The target is a transcriptional regulator of the HxlR family.

Target sequence: MLKFKGNEYSCSMELTLDIIGGKWKPLIIWHLGKKTMRFSELKKTLPNITQKMLTQQLRALEEDQLVNRFVYTQVPPKVEYSLTERGKTLLPVLSTLCEWAIGYSNSLEDN

Starting nanobody, numbered sequentially along the chain: DVQLQASGGGSVQAGGSLRLSCVASQNLDDFMSFGWYRQVPGSQRERVALIAFEYALYAGSVEGRFTISRDNAKNSIYLQMNNLKPEDSAVYYCRALDSRIYWGQGTQVTVSS

Predicted starting complex, target first:
């Protein structure tokens, strides 16, 4: 039985999905792996995400200590997002999922 | 197009070491991850090591003996292989990933008992 943030999990996959599940969180982590980004830059990498949805996803990732939010005290304020060291440990894991997906897609293109 | 040039294979006695190198035709930062894979005749290619950013994953059979690393200045990915065993004998391939998978040519590693 795994415990996280007051919840109990009988399956580690349930915990994984609670932390990085859904379409957007893995994509946010993937893109932030390349560089630190402003909100607008990140939104450009995520076609069709709404501003409200991106805000909610980033807040959740920040609360789970996977993403840093840094506010520069200038006018107008500059806000940047980056991965924490913990967040970066997910990058090779996500890469293995990408490999699987490419292989799966290729097998479905068979004649 | 992206090209990967692998080298550093050879023959070595069990317990020995080899360092494989893979030179990419463009900046390593253009890719999401890199890996080393190996294949023996009659088997599927298997992942040995993978690096994304500065973080690596290893196959259980090589953990503690192999180290993957990258050198952005040389556009190069390395696999340091220590305490080699006969079962490590294979053709080793480097791989890069962005929206596609790119493979290098193989380099033979032969470990004699």
């Amino acid at each position: 039985m795994l415990k996280f943030k007051g919840n109990e999990y009988s399956c580690s996959m349930e915990l994984t999905l609670d932390i990085i599940g859904g379409k957007w969180k893995p994509l946010i982590i993937w893109h932030l792996g390349k560089k630190t980004m402003r909100f607008s830059e990140l939104k450009k990498t995520l076609p069709n995400i709404t501003q409200k949805m991106l805000t909610q996803q980033l807040r959740a990732l920040e609360e789970d200590q996977l993403v840093n939010r840094f506010v520069y005290t200038q006018v107008p304020p500059k806000v940047e997002y980056s991965l924490t060291e913990r967040g970066k440990t997910l990058l090779p894991v996500l890469s293995t999922l990408c490999e699987w997906a490419i292989g799966y897609s290729n097998s479905l293109e068979d004649n | 197009d992206v090209q990967l040039q692998a080298s550093g294979g050879g023959s070595v006695q069990a317990g020995g070491s080899l360092r494989l190198s893979c030179v990419a035709s463009q900046n390593l930062d253009d890719f999401m991850s890199f890996g080393w894979y190996r294949q023996v005749p009659g088997s599927q290619r298997e992942r040995v090591a993978l690096i994304a950013f500065e973080y690596a994953l290893y196959a259980g059979s090589v953990e503690g003996r192999f180290t993957i690393s990258r050198d952005n200045a040389k556009n190069s990915i390395y696999l340091q292989m220590n305490n080699l065993k006969p079962e490590d004998s294979a053709v080793y391939y480097c791989r890069a990933l962005d929206s596609r998978i790119y493979w290098g040519q193989g380099t033979q590693v032969t470990v004699s008992s």

All structures here are computed, and every statement about binding is a prediction from the modeled interface, not a measurement.

## Mutant 1: positions 50, 52 and 57

The first mutant has isoleucine in place of Leu50, valine in place of Ala52 and glutamate in place of Leu57, all in the binder's CDR2. Together they are predicted to be beneficial. Val52 trades the target's Pro92 for Trp30 while keeping Leu91, Ile50 draws back from Pro92 and Ser95, and Glu57 still rests on Pro92. The binder's Met32 gains the target's Cys98, while framework residues Tyr37 and Arg47 lose their polar bonds to Glu99. No single mutation can be credited yet. This mutant becomes the template, the best design so far, on which further mutations are made and judged.

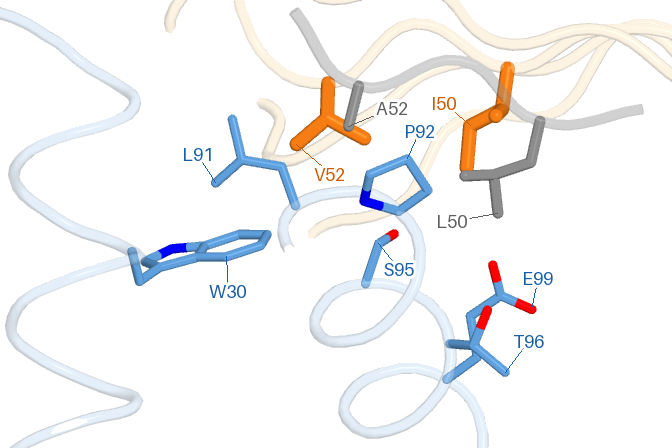
Mutations Ala52 to valine and Leu50 to isoleucine (old side chains gray, new orange) near the target's Trp30, Leu91, Pro92 and Ser95 (blue). In every panel, a dashed line is a polar contact in that particular model; the text goes by what most predictions agree on, which may be fewer bonds.

## Mutant 2: positions 50, 55 and 57

With asparagine in place of Ile50, glutamine in place of Tyr55 and isoleucine in place of Glu57, computed binding drops sharply. The complex cannot be modeled reliably. Tyr55 covers the target's Lys88, Thr89 and Pro92 in the template, so losing its ring may matter, but the three effects cannot be separated.

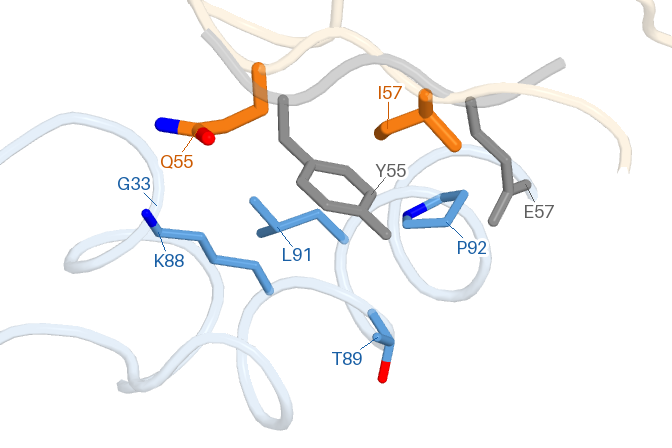
Mutations Tyr55 to glutamine and Glu57 to isoleucine, with the target's Lys88, Thr89 and Pro92.

## Mutant 3: position 97

Isoleucine in place of Leu97, in CDR3, is predicted to be neutral. Leucine lies against the target's Glu99 and Ile102, whereas its isomer reaches only Glu99. The Ile102 contact seems dispensable here, and the template keeps leucine.

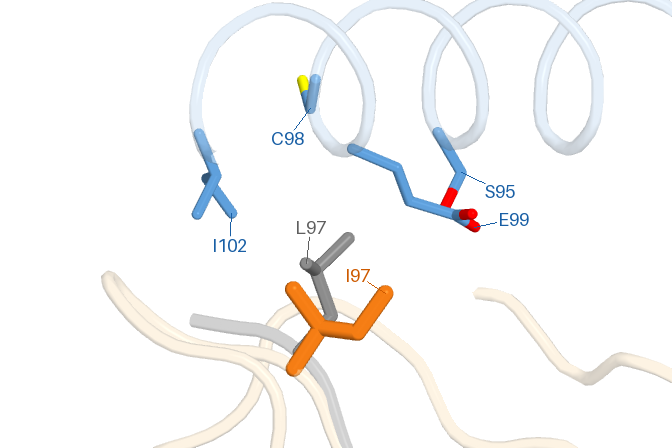
Mutation of Leu97 to isoleucine, with the target's Glu99 and Ile102.

## Mutant 4: position 95

Tyrosine in place of Arg95 leaves computed binding about level. The CDR3 arginine forms a salt bridge with the target's Glu99. Tyrosine stays against that glutamate and hydrogen-bonds to it, while the binder's Arg47 gains a hydrogen bond to the target's Thr96. An uncharged donor apparently can stand in for the charge, but the template retains arginine.

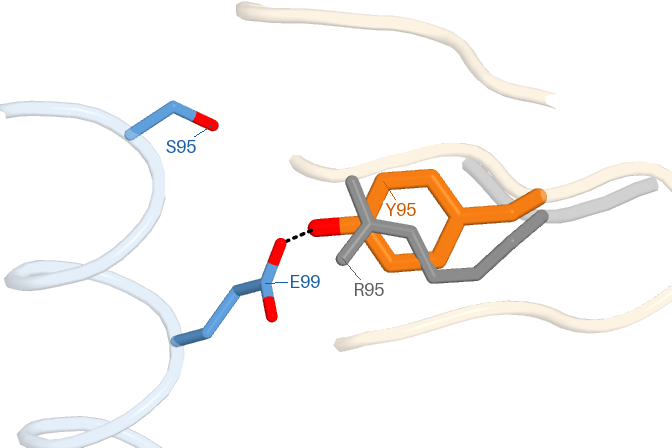
Mutation of Arg95 to tyrosine, with the target's Ser95 and Glu99.

## Mutant 5: position 98

Proline in place of Asp98 is predicted to be strongly deleterious. Both residues only graze the target's Ile102, so contacts do not explain the result. Proline restricts the backbone and lacks an amide hydrogen, which may disturb the shape of CDR3.

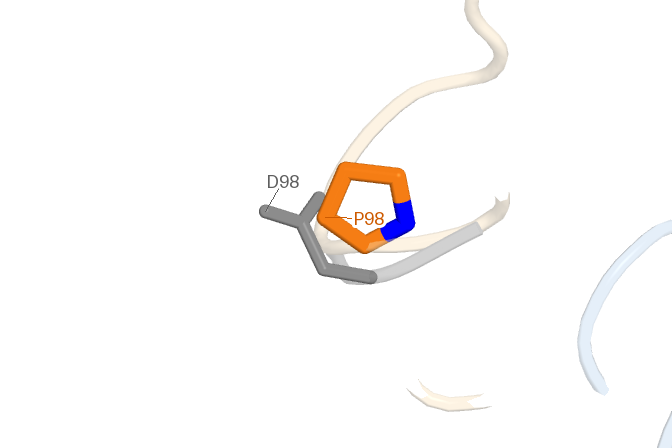
Mutation of Asp98 to proline, with no target residue close enough to be drawn.

## Mutant 6: position 53

Leucine in place of Phe53 sends computed binding far down. In the template, this CDR2 ring sits against the target's Trp30, Gly33, Lys34 and Leu91, and leucine retains only Gly33. The binder's Met32, Val52 and Leu97 also lose contacts with Cys98, Trp30 and Ile102, respectively. New hydrogen bonds from the framework do not compensate, suggesting that the broad ring helps seat the surrounding interface.

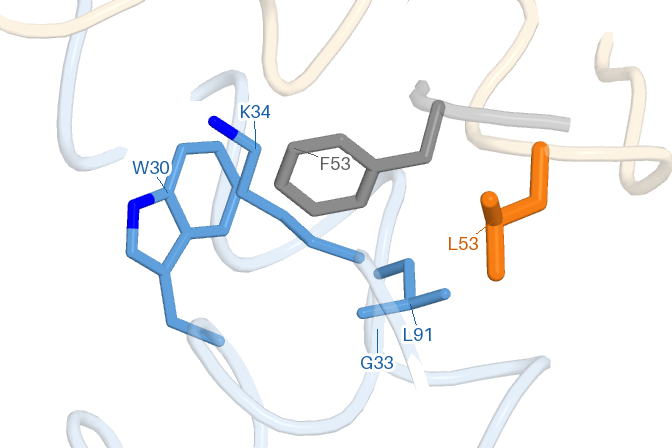
Mutation of Phe53 to leucine, with the target's Trp30, Gly33, Lys34 and Leu91.

## Mutant 7: positions 53, 55 and 101

This mutant combines isoleucine in place of Phe53, aspartate in place of Tyr55 and threonine in place of Ile101, and is predicted to be very harmful. No dependable binding arrangement emerges. Both aromatic rings at the CDR2 interface are gone, as is the CDR3 isoleucine that meets the target's Ile102. Lost nonpolar surface is a plausible cause, though each mutation's share is unknown.

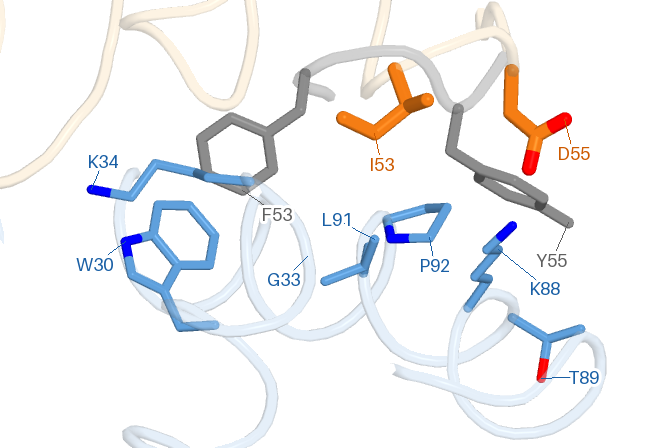
Mutations Phe53 to isoleucine and Tyr55 to aspartate, with the target's Trp30, Lys34, Lys88, Leu91 and Pro92.

## Mutant 8: position 53

Computed binding falls steeply with arginine in place of Phe53. Arginine lies along the target's Lys34 and hydrogen-bonds to its backbone, but gives up Trp30, Gly33 and Leu91. The new bond is probably a poor exchange for hydrophobic packing, and it brings a positive charge near a lysine.

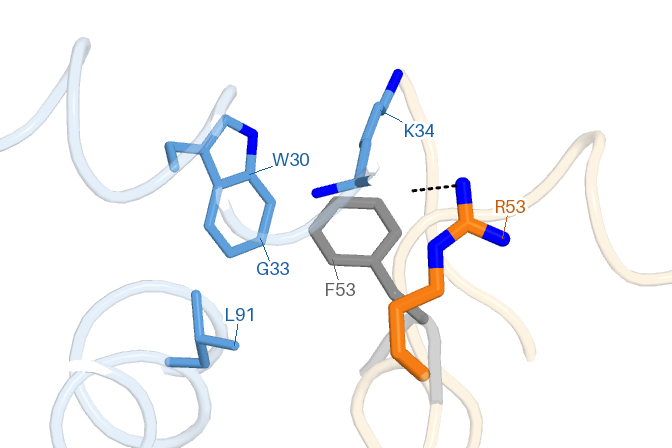
Mutation of Phe53 to arginine, with the target's Trp30, Gly33, Lys34 and Leu91.

## Mutant 9: position 57

Leucine in place of Glu57 restores the starting residue and is predicted to be highly deleterious. Either side chain rests on the target's Pro92. Elsewhere, the binder's Tyr37 regains its hydrogen bond to Glu99 and Met32 loses Cys98, reversing two shifts seen in mutant 1. Glutamate therefore matters in this template, perhaps by influencing how the binder sits, although its own contact does not show why.

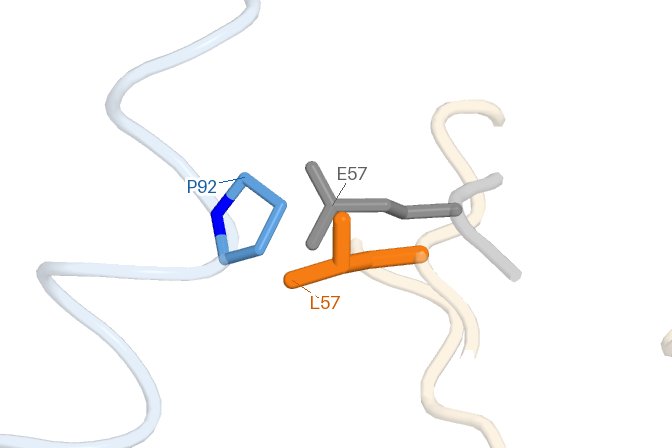
Mutation of Glu57 to leucine, with the target's Pro92.

## Mutant 10: position 98

With tyrosine in place of Asp98, computed binding goes up. Like aspartate, tyrosine hardly reaches the target's Ile102, but its neighbors change: Leu97 gains the target's Cys98, and the backbone of Ser99 hydrogen-bonds to the target's Asn106. The benefit may be indirect, through the conformation of CDR3. This mutant is the new template.

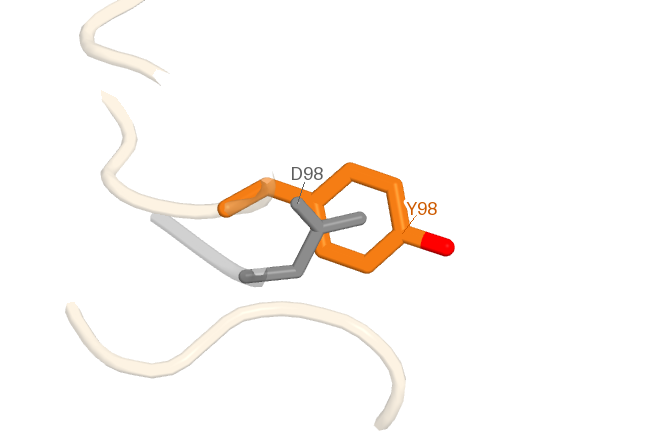
Mutation of Asp98 to tyrosine, with no target residue close enough to be drawn.

## Mutant 11: position 95

Phenylalanine in place of Arg95 is predicted to be harmful. The salt bridge to the target's Glu99 gives way to a marginal contact, and the binder's Ser99 loses its bond to Asn106. Tyrosine, tolerated in the previous template, differs from phenylalanine only by a hydroxyl, which suggests that Glu99 needs a polar partner here.

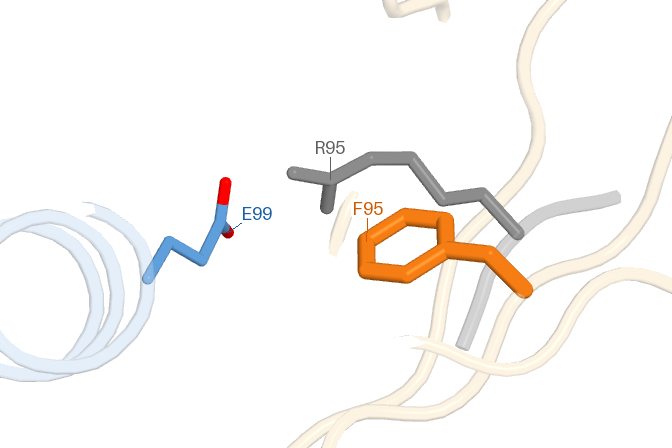
Mutation of Arg95 to phenylalanine, with the target's Glu99.

## Mutant 12: position 100

Glutamine in place of Arg100, in CDR3, is predicted to be harmless but no improvement, so arginine stays. Both residues only skim the target's Ile102 and Asn106. The bond from the binder's Ser99 to Asn106 disappears without evident cost, so it is unlikely by itself to explain mutant 10 or 11.

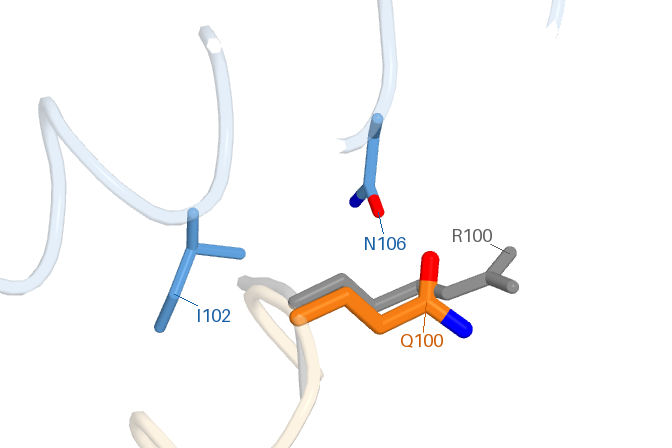
Mutation of Arg100 to glutamine, with the target's Ile102 and Asn106.

## Mutant 13: position 32

Isoleucine in place of Met32, in CDR1, is predicted to be helpful. Methionine touches only the target's Trp30 in this template, whereas isoleucine spans Trp30 and Cys98, and the binder's Leu97 gives up its own contact with that cysteine. A branched, less flexible side chain may fit this nonpolar patch more snugly. The mutation is carried forward into the template.

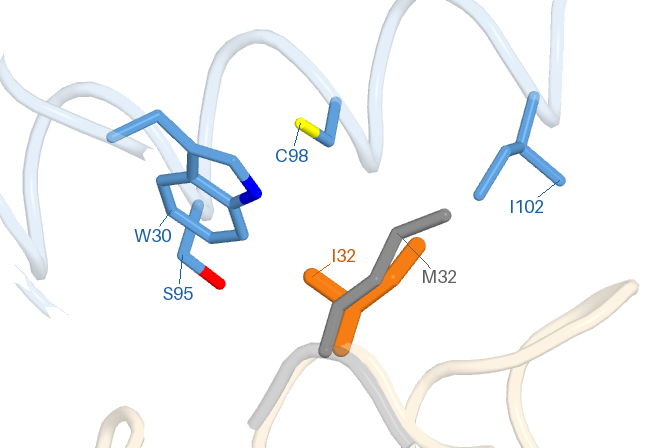
Mutation of Met32 to isoleucine, with the target's Trp30, Ser95, Cys98 and Ile102.

## Mutant 14: positions 32, 52 and 53

Threonine in place of Ile32, threonine in place of Val52 and leucine in place of Phe53 together lower computed binding greatly. All three positions keep their target partners, with Thr32 adding Ser95 and Thr52 adding Pro92. Chemistry may matter more than proximity, since two hydroxyls enter the nonpolar region around the target's Trp30. However, Leu53 alone is predicted to be very harmful in mutant 6, so the threonines cannot be judged separately.

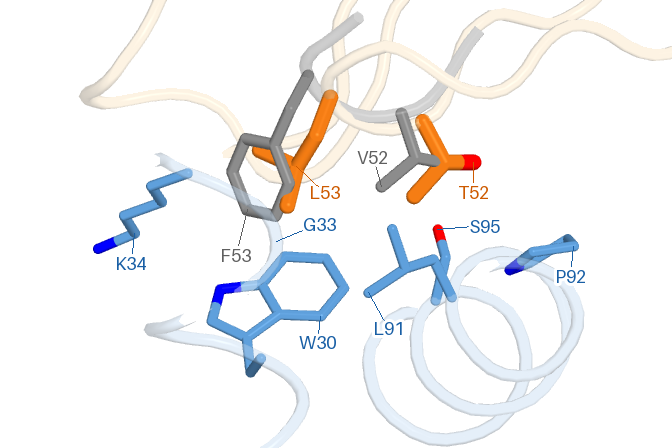
Mutations Phe53 to leucine and Val52 to threonine, with the target's Trp30, Gly33, Lys34, Leu91 and Pro92.

## Mutant 15: position 52

Proline in place of Val52 is predicted to be severely deleterious. It keeps the target's Trp30 and Leu91 and adds Pro92 and Ser95. In CDR3, Arg100 gains contact with the target's Asn106 and a salt bridge to Asp110, while Leu97 loses Ile102. These mostly added contacts do not account for the decline; proline may strain the CDR2 backbone.

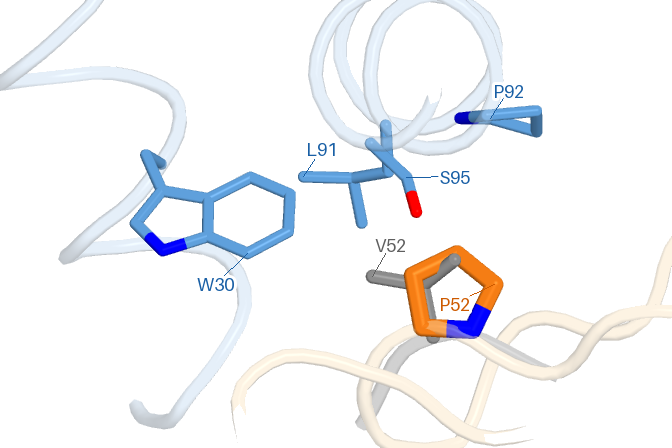
Mutation of Val52 to proline, with the target's Trp30, Leu91, Pro92 and Ser95.

## Mutant 16: positions 52, 100 and 101

Here the binder has phenylalanine in place of Val52, isoleucine in place of Arg100 and leucine in place of Ile101. Computed binding goes down sharply, and the modeled complex is too uncertain to interpret. A ring may crowd valine's site beside the target's Trp30 and Leu91. The CDR3 mutations could also contribute, since Ile101 now lies against the target's Glu99 in the template.

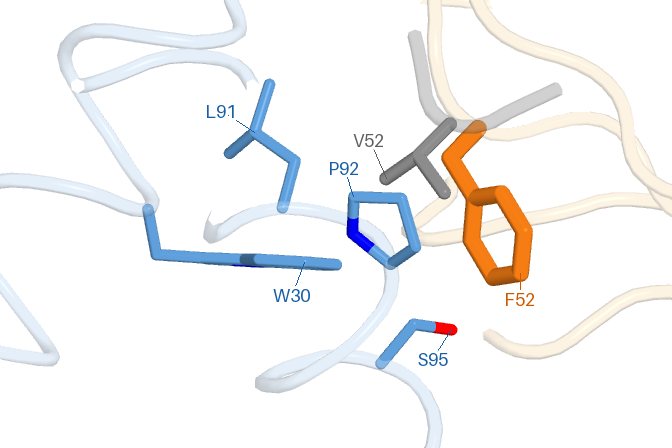
Mutation of Val52 to phenylalanine, with the target's Trp30, Leu91, Pro92 and Ser95.

## Mutant 17: position 52

Tyrosine in place of Val52 is predicted to be strongly harmful. The ring keeps the target's Leu91 but leaves Trp30 for Pro92 and Ser95. The binder's Ser33 loses its hydrogen bond to Ser95, and Phe53 loses Leu91. A bulky residue here appears to displace its neighbors from their own sites.

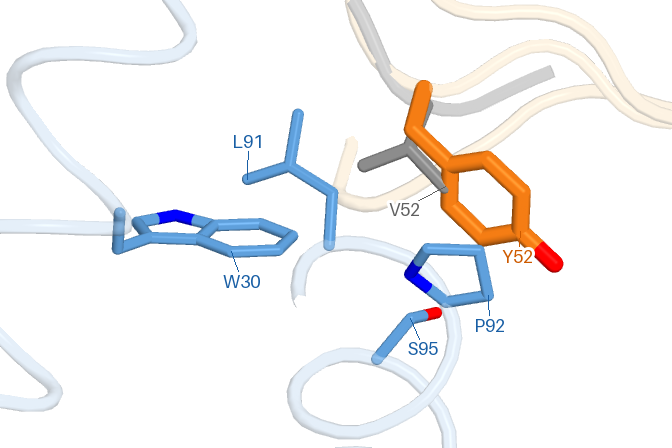
Mutation of Val52 to tyrosine, with the target's Trp30, Leu91, Pro92 and Ser95.

## Mutant 18: position 53

With methionine in place of Phe53, computed binding goes down. Methionine still reaches the target's Trp30, Gly33, Lys34 and Leu91, and the binder's Val52 adds Ser95. The penalty is milder than for leucine or arginine in an earlier template, but a flexible chain probably fills the site less well than a flat, rigid ring.

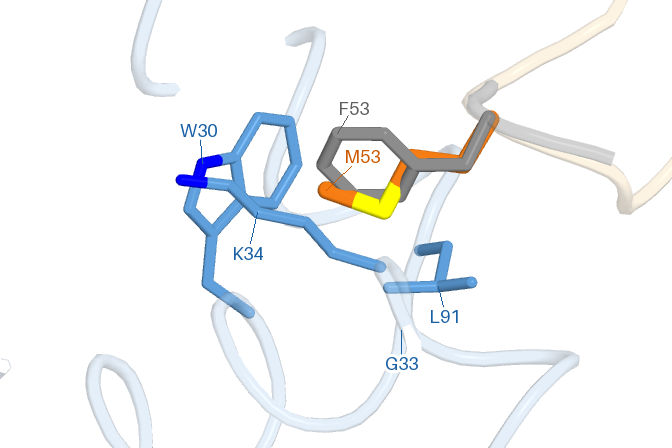
Mutation of Phe53 to methionine, with the target's Trp30, Gly33, Lys34 and Leu91.

## Resulting design

The best design is mutant 13, which carries Ile32, Ile50, Val52, Glu57 and Tyr98. Its interface is modeled with confidence, and its predicted binding is far better than that of the starting nanobody.

Final sequence: DVQLQASGGGSVQAGGSLRLSCVASQNLDDFISFGWYRQVPGSQRERVAIIVFEYAEYAGSVEGRFTISRDNAKNSIYLQMNNLKPEDSAVYYCRALYSRIYWGQGTQVTVSS

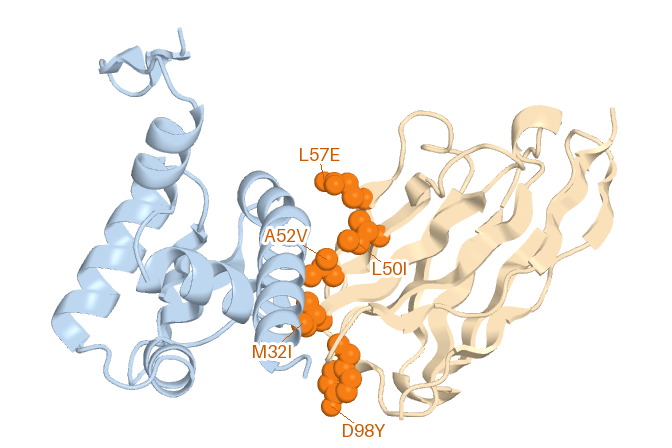
The final complex, with the target pale blue, the binder pale orange and side chains that differ from the start as orange spheres.

## What the predictions favor

The predictions favor close nonpolar packing on the target's helical surface around Trp30 and Leu91. The binder supplies it with isoleucine at 32, which also reaches the target's Cys98, a compact valine at 52, and phenylalanine at 53, which extends over Gly33 and Lys34. Its Tyr55 covers the target's Lys88, Thr89, Leu91 and Pro92, although that ring is never tested alone. Ile50 and Glu57 also meet Pro92, with glutamate clearly preferred over leucine at 57.

Among polar contacts, the binder's Ser33 hydrogen-bonds to the target's Ser95, and binder position 95 favors a charged or hydrogen-bonding partner for the target's Glu99. Tyrosine is favored at binder position 98 despite little direct contact, while 97 tolerates isoleucine and 100 tolerates glutamine.

The predictions argue against proline at binder positions 52 and 98, a bulky ring at 52, nonaromatic residues at 53 and a purely nonpolar ring at 95. They do not reward added contacts that come at the expense of the fit around the target's Trp30 and Leu91.